Mutations in a nanobody designed against an Acinetobacter Peptidase M15A domain protein

The target is the Peptidase M15A C-terminal domain-containing protein from unclassified Acinetobacter.

Target sequence: MAEFVQDTSGIRTLPISNNLKKILLLAADEAKVDKICVTSGGQCAKGTCSKRTGSKRTGSTRHDLGNAADLQLWVGNKVLKFTDNSDLKIYKAFVTAVAKLGATGIGAGVGYMGADKIHVGFGSKAI

Starting nanobody (VHH), numbered sequentially along the chain: EVQLQASGGGLVQAGGSLRLSCAASRSLSSFILMGWYRQAPGKQRELVASISRGGGTDYPDSVKGRFAISRDNAENTVYLQMNSLKPEDTAVYYCNTVDLLLDQFWGQGTQVTVSS

Folding the sequences together gives this model.
Amino acid sequence: MAEFVQDTSGIRTLPISNNLKKILLLAADEAKVDKICVTSGGQCAKGTCSKRTGSKRTGSTRHDLGNAADLQLWVGNKVLKFTDNSDLKIYKAFVTAVAKLGATGIGAGVGYMGADKIHVGFGSKAI
Amino acid sequence: EVQLQASGGGLVQAGGSLRLSCAASRSLSSFILMGWYRQAPGKQRELVASISRGGGTDYPDSVKGRFAISRDNAENTVYLQMNSLKPEDTAVYYCNTVDLLLDQFWGQGTQVTVSS
């Protein structure tokens, strides 16, 4: 079973849902991944909590209630990158496995994600 | 299937410039990552430049400040502007894309030769 960690030093620091975590761990075993690092996890539903100003949360809903994760994959002590051919094959196997297990929102290559993170969740479309 | 057509290579004197083009057979919006790689004789293929779907770029130190990757979404073309060329830049250059399903596609190589 792959190691699972969540980095809470950034944004979306609430846990991901148990169903999503289970899917990620099963896909990691299929793809021979040693560690999953969630770099962006759960958040309150839009229009509900605010921790800073008392105003309600706005913005994207994809990570609401832990319904998505932005994550990195590791083999050994190495973060896998899309620009390495063998690493990309492992990311591809992982993405294929999460899709078979029911993930509906899979994306990469947006803004802050760079070439070493993917987005997996239950949203309505890939980005 | 994706077709990538690379062009723009050639012979240039040290200090000169070249612009490589990579025309894709489908919309660039279908790719999460686009890039240029090079391979000199007896060496491993190495990343030269990449551009993500969101526009973030990355370069190894050996070309940073001299090479610039860009794209034209209307023409489905990725560019590599190579300035201040050095003999050490001599290689076959390949364009590469990664799609939303993490499949990668390669163009044919284009030779760049930098004479002293």
């Amino acid at each position: 079973m792959a190691e699972f960690v969540q980095d809470t030093s950034g944004i979306r620091t609430l846990p991901i849902s148990n169903n999503l975590k289970k899917i990620l761990l099963l896909a990691a075993d299929e793809a021979k991944v040693d560690k999953i690092c969630v770099t962006s996890g759960g958040q309150c539903a839009k229009g509900t909590c605010s921790k800073r100003t008392g105003s309600k949360r706005t913005g994207s809903t994809r990570h609401d209630l832990g319904n998505a994760a932005d994550l990195q994959l590791w083999v050994g002590n190495k973060v896998l990158k899309f620009t390495d051919n063998s690493d990309l094959k492992i990311y591809k196997a992982f993405v294929t496995a999460v899709a078979k297990l029911g993930a509906t929102g899979i994306g990469a290559g947006v803004g802050y994600m760079g070439a070493d993170k993917i987005h997996v969740g239950f949203g309505s479309k890939a980005i | 299937e994706v077709q990538l057509q690379a062009s723009g290579g050639g012979l240039v004197q040290a200090g000169g410039s070249l612009r490589l083009s990579c025309a894709a057979s489908r919309s660039l919006s279908s790719f999460i990552l686009m890039g240029w790689y090079r391979q000199a004789p007896g060496k491993q293929r190495e990343l030269v430049a990449s551009i993500s779907r969101g526009g973030g770029t990355d370069y190894p130190d050996s070309v940073k400040g001299r090479f610039a990757i860009s794209r034209d979404n209307a023409e489905n073309t990725v560019y590599l502007q190579m300035n201040s060329l050095k003999p050490e830049d001599t290689a076959v250059y390949y364009c590469n894309t990664v799609d939303l399903l993490l499949d990668q596609f390669w163009g044919q190589g284009t030779q760049v030769t930098v004479s002293s």

All structures and binding outcomes here are computed predictions, and none is measured.

Trial 1. The predicted effect of I32N on binding is detrimental relative to the starting design. I32, in the binder's CDR1, rests against target F82 and A108, whereas the asparagine variant cannot be placed reliably on the target. A polar amide probably suits this nonpolar patch poorly, and I32 is retained.

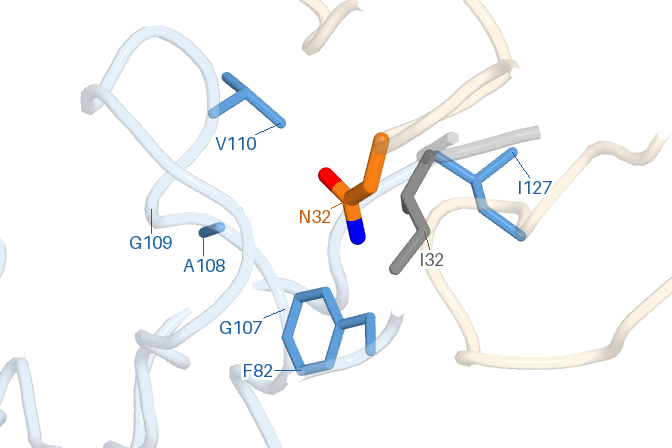
I32N near target F82, A108 and I127, with the old side chain in gray, the new one in orange and target residues in blue. Here and below, any dashes link polar atoms that lie close in one sampled model; only those that persist from model to model count as bonds in the text.

Trial 2. If L102E is introduced, the predicted verdict for binding is impairment. L102, in CDR3, lies against L88, Y91, K92 and V95 of a target helix; with glutamate, no dependable binding mode emerges. Burying a charge here likely costs more than pairing with target K92 could repay. The starting design is kept.

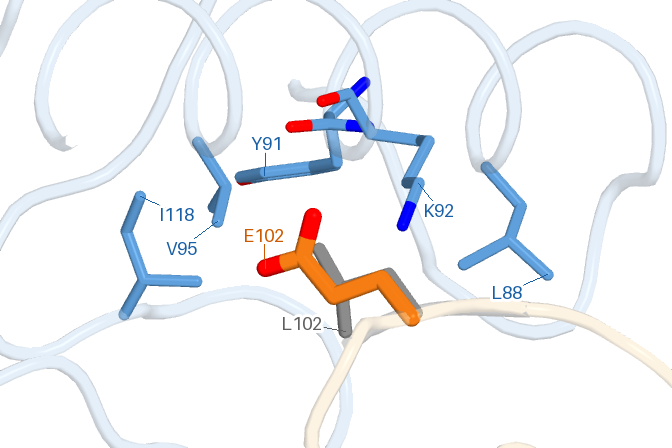
L102E, overlaid on the earlier design's pose, with target L88, Y91, K92, V95 and I118.

Trial 3. After L100S, the modelled interface is plausibly as stable as before. CDR3 residue L100 touches target I127, while the smaller serine makes no lasting contact. This hydrophobic contact therefore seems to contribute little in the starting design, which remains the best design so far.

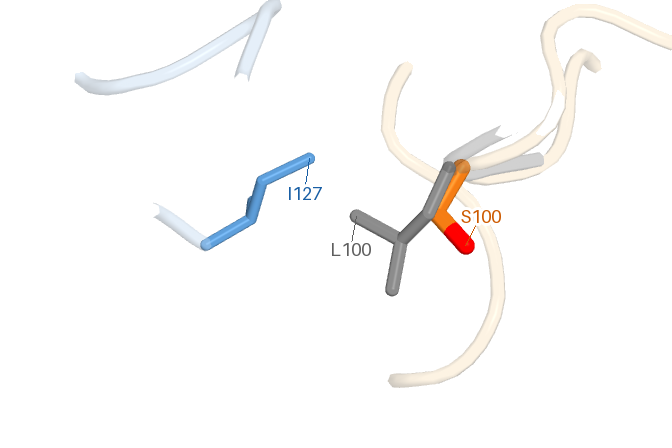
L100S beside target I127.

Trial 4. The variant carrying S52T and L102F is predicted to gain substantial affinity. In CDR2, S52 has no consistent partner, but threonine, with its extra methyl group, meets target G109 and A115. F102 keeps target Y91, K92 and V95 and exchanges L88 for F82 and I118, suggesting that the ring fills the hydrophobic site more fully. Binder L100 also gains contact with target I106 and G107. The contributions of the mutations cannot be separated, and both are carried forward.

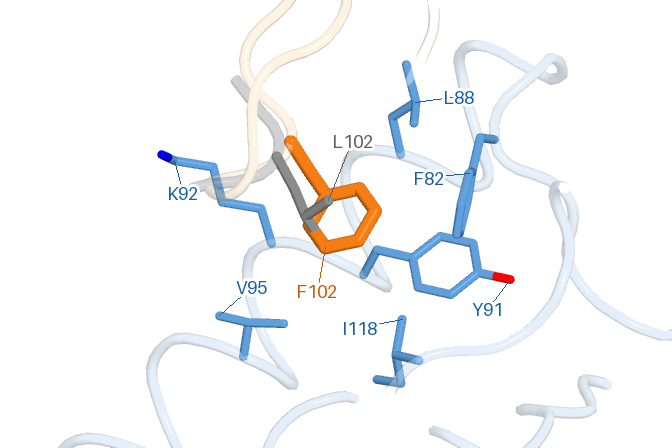
L102F among target F82, L88, Y91, K92, V95 and I118.

Trial 5. Together, T52S and F102R have a strongly detrimental effect on predicted binding, compared with the best design so far. The variant has no trustworthy placement. Serine removes a methyl group beside target G109 and A115, and arginine brings a charge to the site lined by target F82, Y91, V95 and I118. The charge is a likely cause, by analogy with L102E, but is not tested alone. Neither mutation is kept.

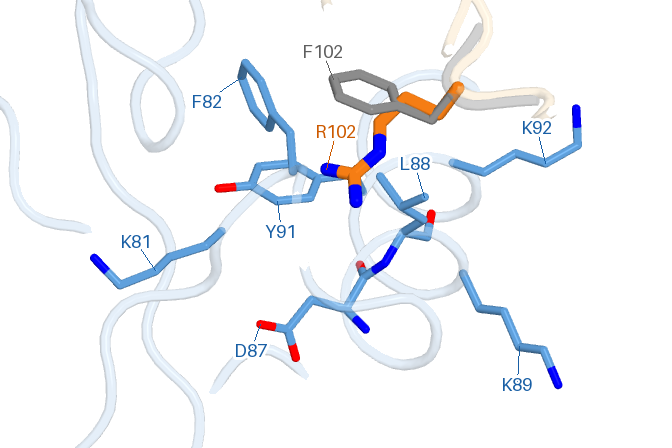
F102R, overlaid on the earlier design's pose, with target residues including F82, L88, Y91 and K92.

Trial 6. If L101I and D103Q are introduced in CDR3, severe impairment of binding is expected. Beforehand, L101 only grazes target K92, while D103 forms a salt bridge with it; afterwards, the binder's position is uncertain. Neutral glutamine cannot preserve the charge pair, and the β-branched isoleucine may also disturb the loop. Both mutations are discarded.

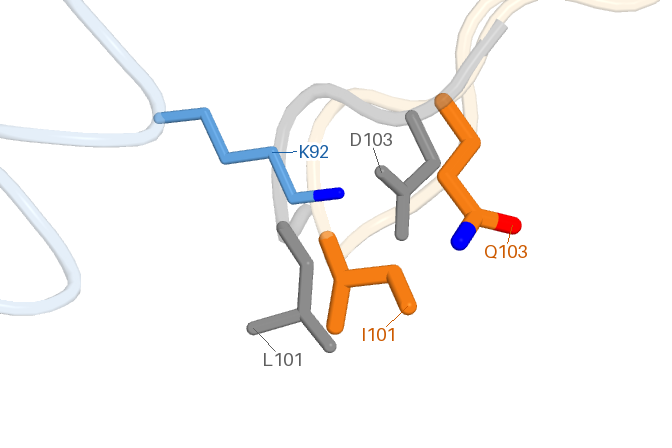
D103Q and L101I beside target K92.

Trial 7. After F31L, T52S and F102L, the modelled interface is plausibly less stable. CDR1 position 31 has no regular target partner with either side chain. S52 loses target A115 and only brushes G109, while L102 regains target L88 but gives up F82 and I118. Binder L100 loses target I106 and G107, although L33 gains target A115. Undoing the packing from trial 4 probably explains the decline, and the mutations are not adopted.

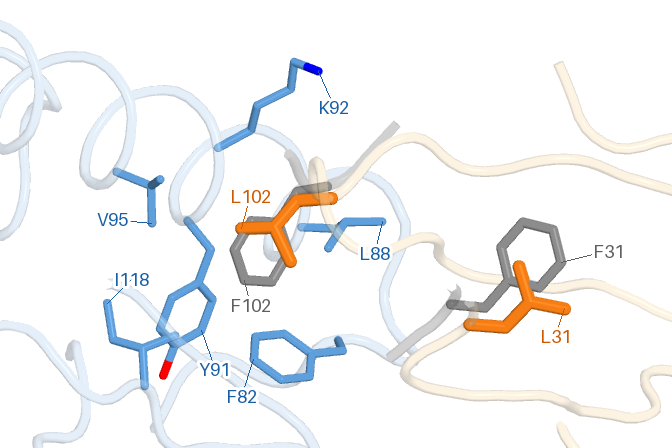
F102L and F31L, with target F82, L88, Y91, K92, V95 and I118.

Trial 8. The Q104M variant is expected to gain affinity for the target. In the best design so far, CDR3 residue Q104 leans on target L88; methionine keeps that contact and extends to target T83 and N85. A flexible, nonpolar side chain appears to fit this surface better than an amide does, even though binder L100 loses target I106 and G107. Q104M is carried forward.

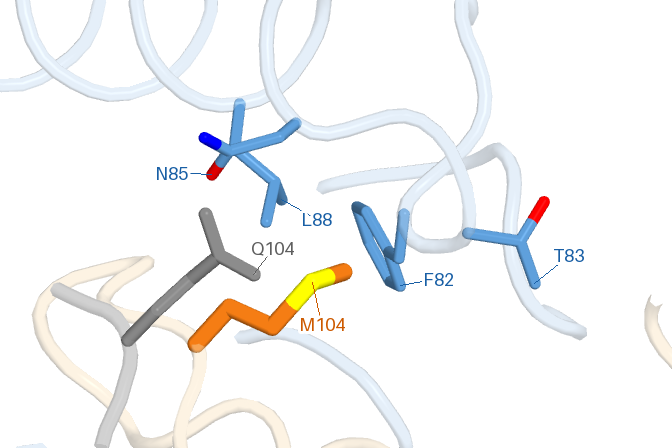
Q104M near target F82, T83, N85 and L88.

Trial 9. The computed effect of F102V on binding is strongly detrimental. Binder F102 now contacts target F82, L88, Y91, K92, V95 and I118, and the valine variant finds no well-defined position. Hydrophobicity alone seems insufficient, as valine is probably too short to span the site. F102 stays.

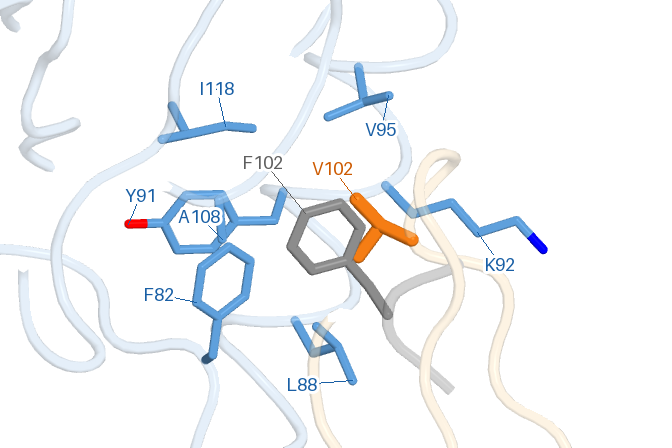
F102V among target F82, L88, Y91, K92, V95, A108 and I118.

Trial 10. With R53K, L100V and F102L introduced, the prediction is impaired binding. In CDR2, lysine preserves the backbone hydrogen bond and packing with target G109 but lacks arginine's hydrogen bond to the backbone of target A108. V100 still touches target I127. L102 no longer reaches target F82 or I118, and binder M104 loses target T83. Both the missing bond and the reduced packing may contribute, and none of the mutations is retained.

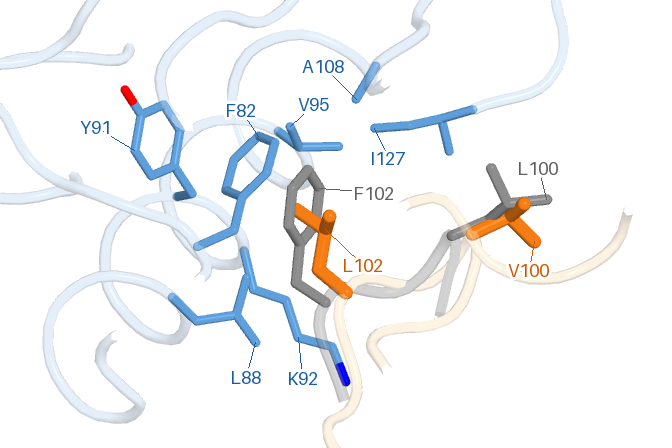
F102L and L100V, with target residues including F82, Y91, V95 and I127.

Trial 11. After G54P, L100V and D103Y, the predicted interface is plausibly much less stable. Before the change, G54 in CDR2 makes a backbone hydrogen bond with target G109, L100 contacts target I127, and D103 pairs with target K92. The variant yields no reliable complex. Proline restricts the backbone and lacks an amide hydrogen, while tyrosine removes the negative charge, so either could be responsible; a role for valine is not excluded. The best design so far is unchanged.

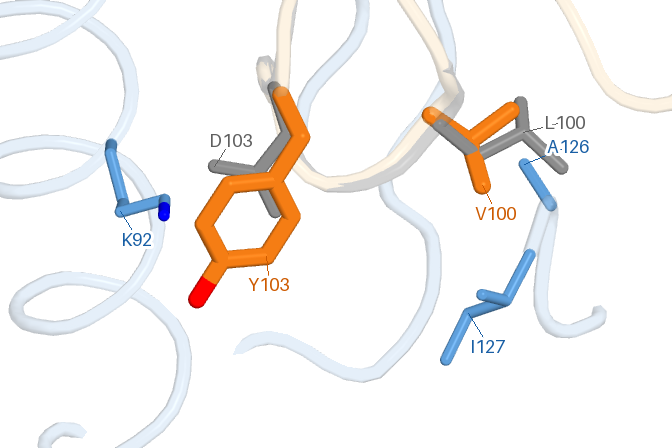
L100V and D103Y, overlaid on the earlier design's pose, with target K92, A126 and I127.

Trial 12. The variant combining S29F, S30P and G56K is predicted to gain affinity. In CDR2, G56 has no persistent contact, whereas the long lysine side chain can reach across to target G114. CDR1 positions 29 and 30 do not engage the target consistently before or after, so contacts do not explain any effect they have. The added packing may help, but it is not isolated. All three mutations are carried forward.

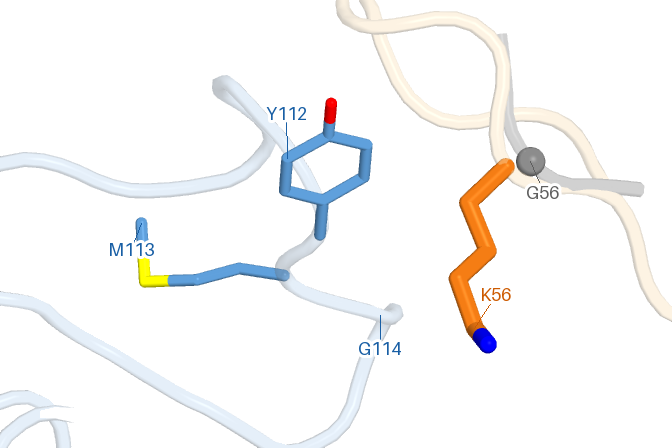
G56K near target Y112, M113 and G114.

Trial 13. The joint effect of L33S and L101F on predicted binding is detrimental. CDR1 residue L33 sits against target F82 and A115, while serine only skims target F82 and T83. Position 101 makes marginal contact with target K92 in either form. Binder S50 gains contact with target T83, and binder D58 forms a salt bridge with target K81, but these apparently fail to offset the lost leucine packing. Both mutations are dropped.

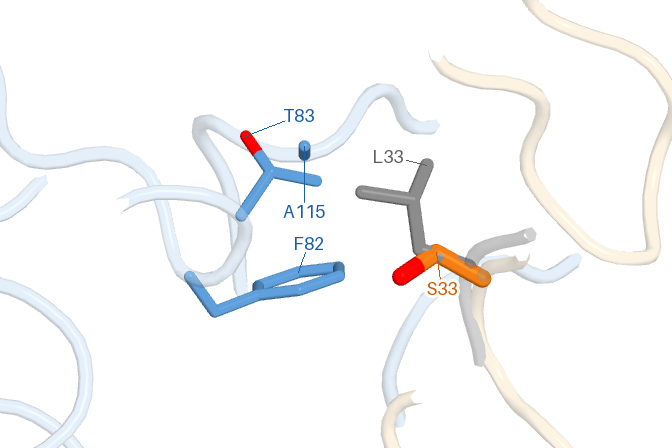
L33S near target F82, T83 and A115.

Trial 14. If L100G is introduced, the computed verdict for binding is impairment. Binder L100 now lies against target G107 and I127, and glycine holds neither contact. Serine also loses contact in trial 3, yet is tolerated. The leucine may matter more in this later design, or glycine may make CDR3 too flexible. L100 is kept.

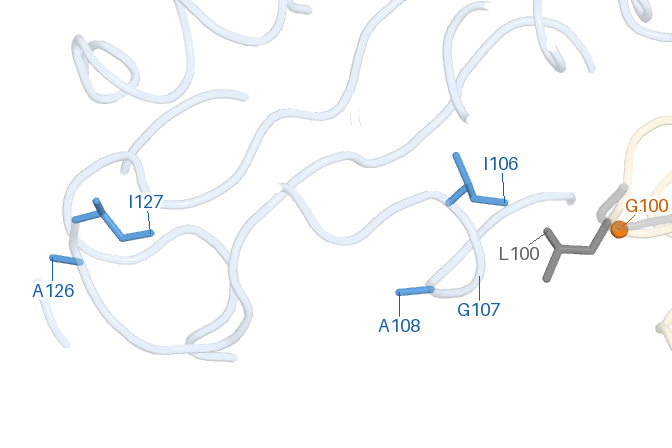
L100G near target I106, G107, A108, A126 and I127.

Trial 15. After V98F and D103Q in CDR3, the modelled interface is plausibly far less stable. V98 contacts target L88 and D103 bridges to target K92, but the variant cannot be positioned with confidence. Phenylalanine may crowd a space suited to valine, and glutamine again removes the charge pair. Their effects are not separated, and neither mutation is adopted.

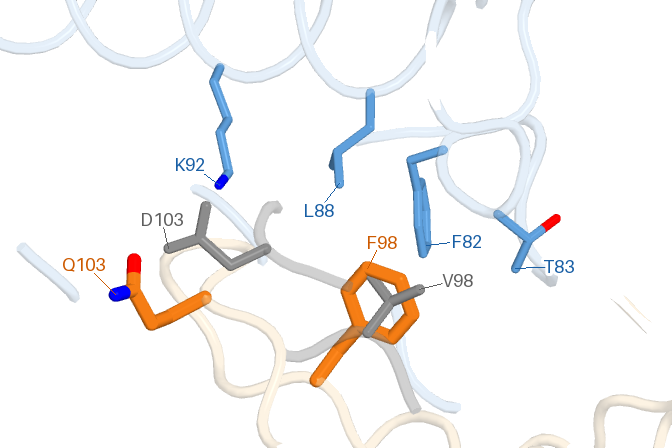
V98F and D103Q, with target F82, T83, L88 and K92.

The best design overall is that of trial 12, which carries S29F, S30P, S52T, G56K, L102F and Q104M. It is predicted to bind far better than the starting design, with moderate confidence in the modelled interface.

Final sequence: EVQLQASGGGLVQAGGSLRLSCAASRSLFPFILMGWYRQAPGKQRELVASITRGGKTDYPDSVKGRFAISRDNAENTVYLQMNSLKPEDTAVYYCNTVDLLFDMFWGQGTQVTVSS

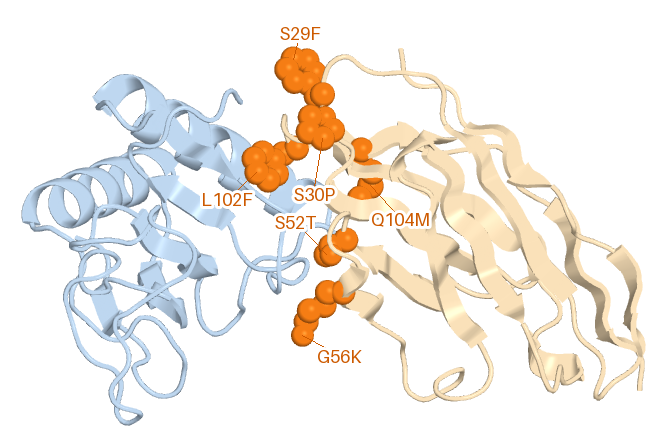
The final complex, with the target in pale blue, the binder in pale orange and side chains that differ from the start as orange spheres.

Against this target, the predictions favor a large hydrophobic side chain at binder position 102, filling the site formed by target F82, L88, Y91, K92, V95 and I118. Designs with phenylalanine fare best, ahead of those with leucine, valine or a charged residue. Around it, the predictions favor nonpolar packing: binder I32 and L33 on target F82, V98 on target L88, and methionine at 104 on target T83 and L88. Leucine at 100, beside target G107 and I127, is worth keeping, although its value may depend on context.

The favored designs also keep an acidic residue at 103 opposite target K92; every variant lacking it is predicted to bind far worse, though each carries other mutations. In CDR2, R53 and G54 hydrogen-bond to the target backbone at A108 and G109, T52 contacts target G109, G114 and A115, and K56 meets target G114. Framework Y37 and L47 engage target T83 but are not varied. The predictions argue against charge or a short side chain at 102, asparagine at 32 and glycine at 100. On the weaker evidence of combined mutations, they also discourage serine at 33, proline at 54, added bulk at 98 and loss of the charge at 103.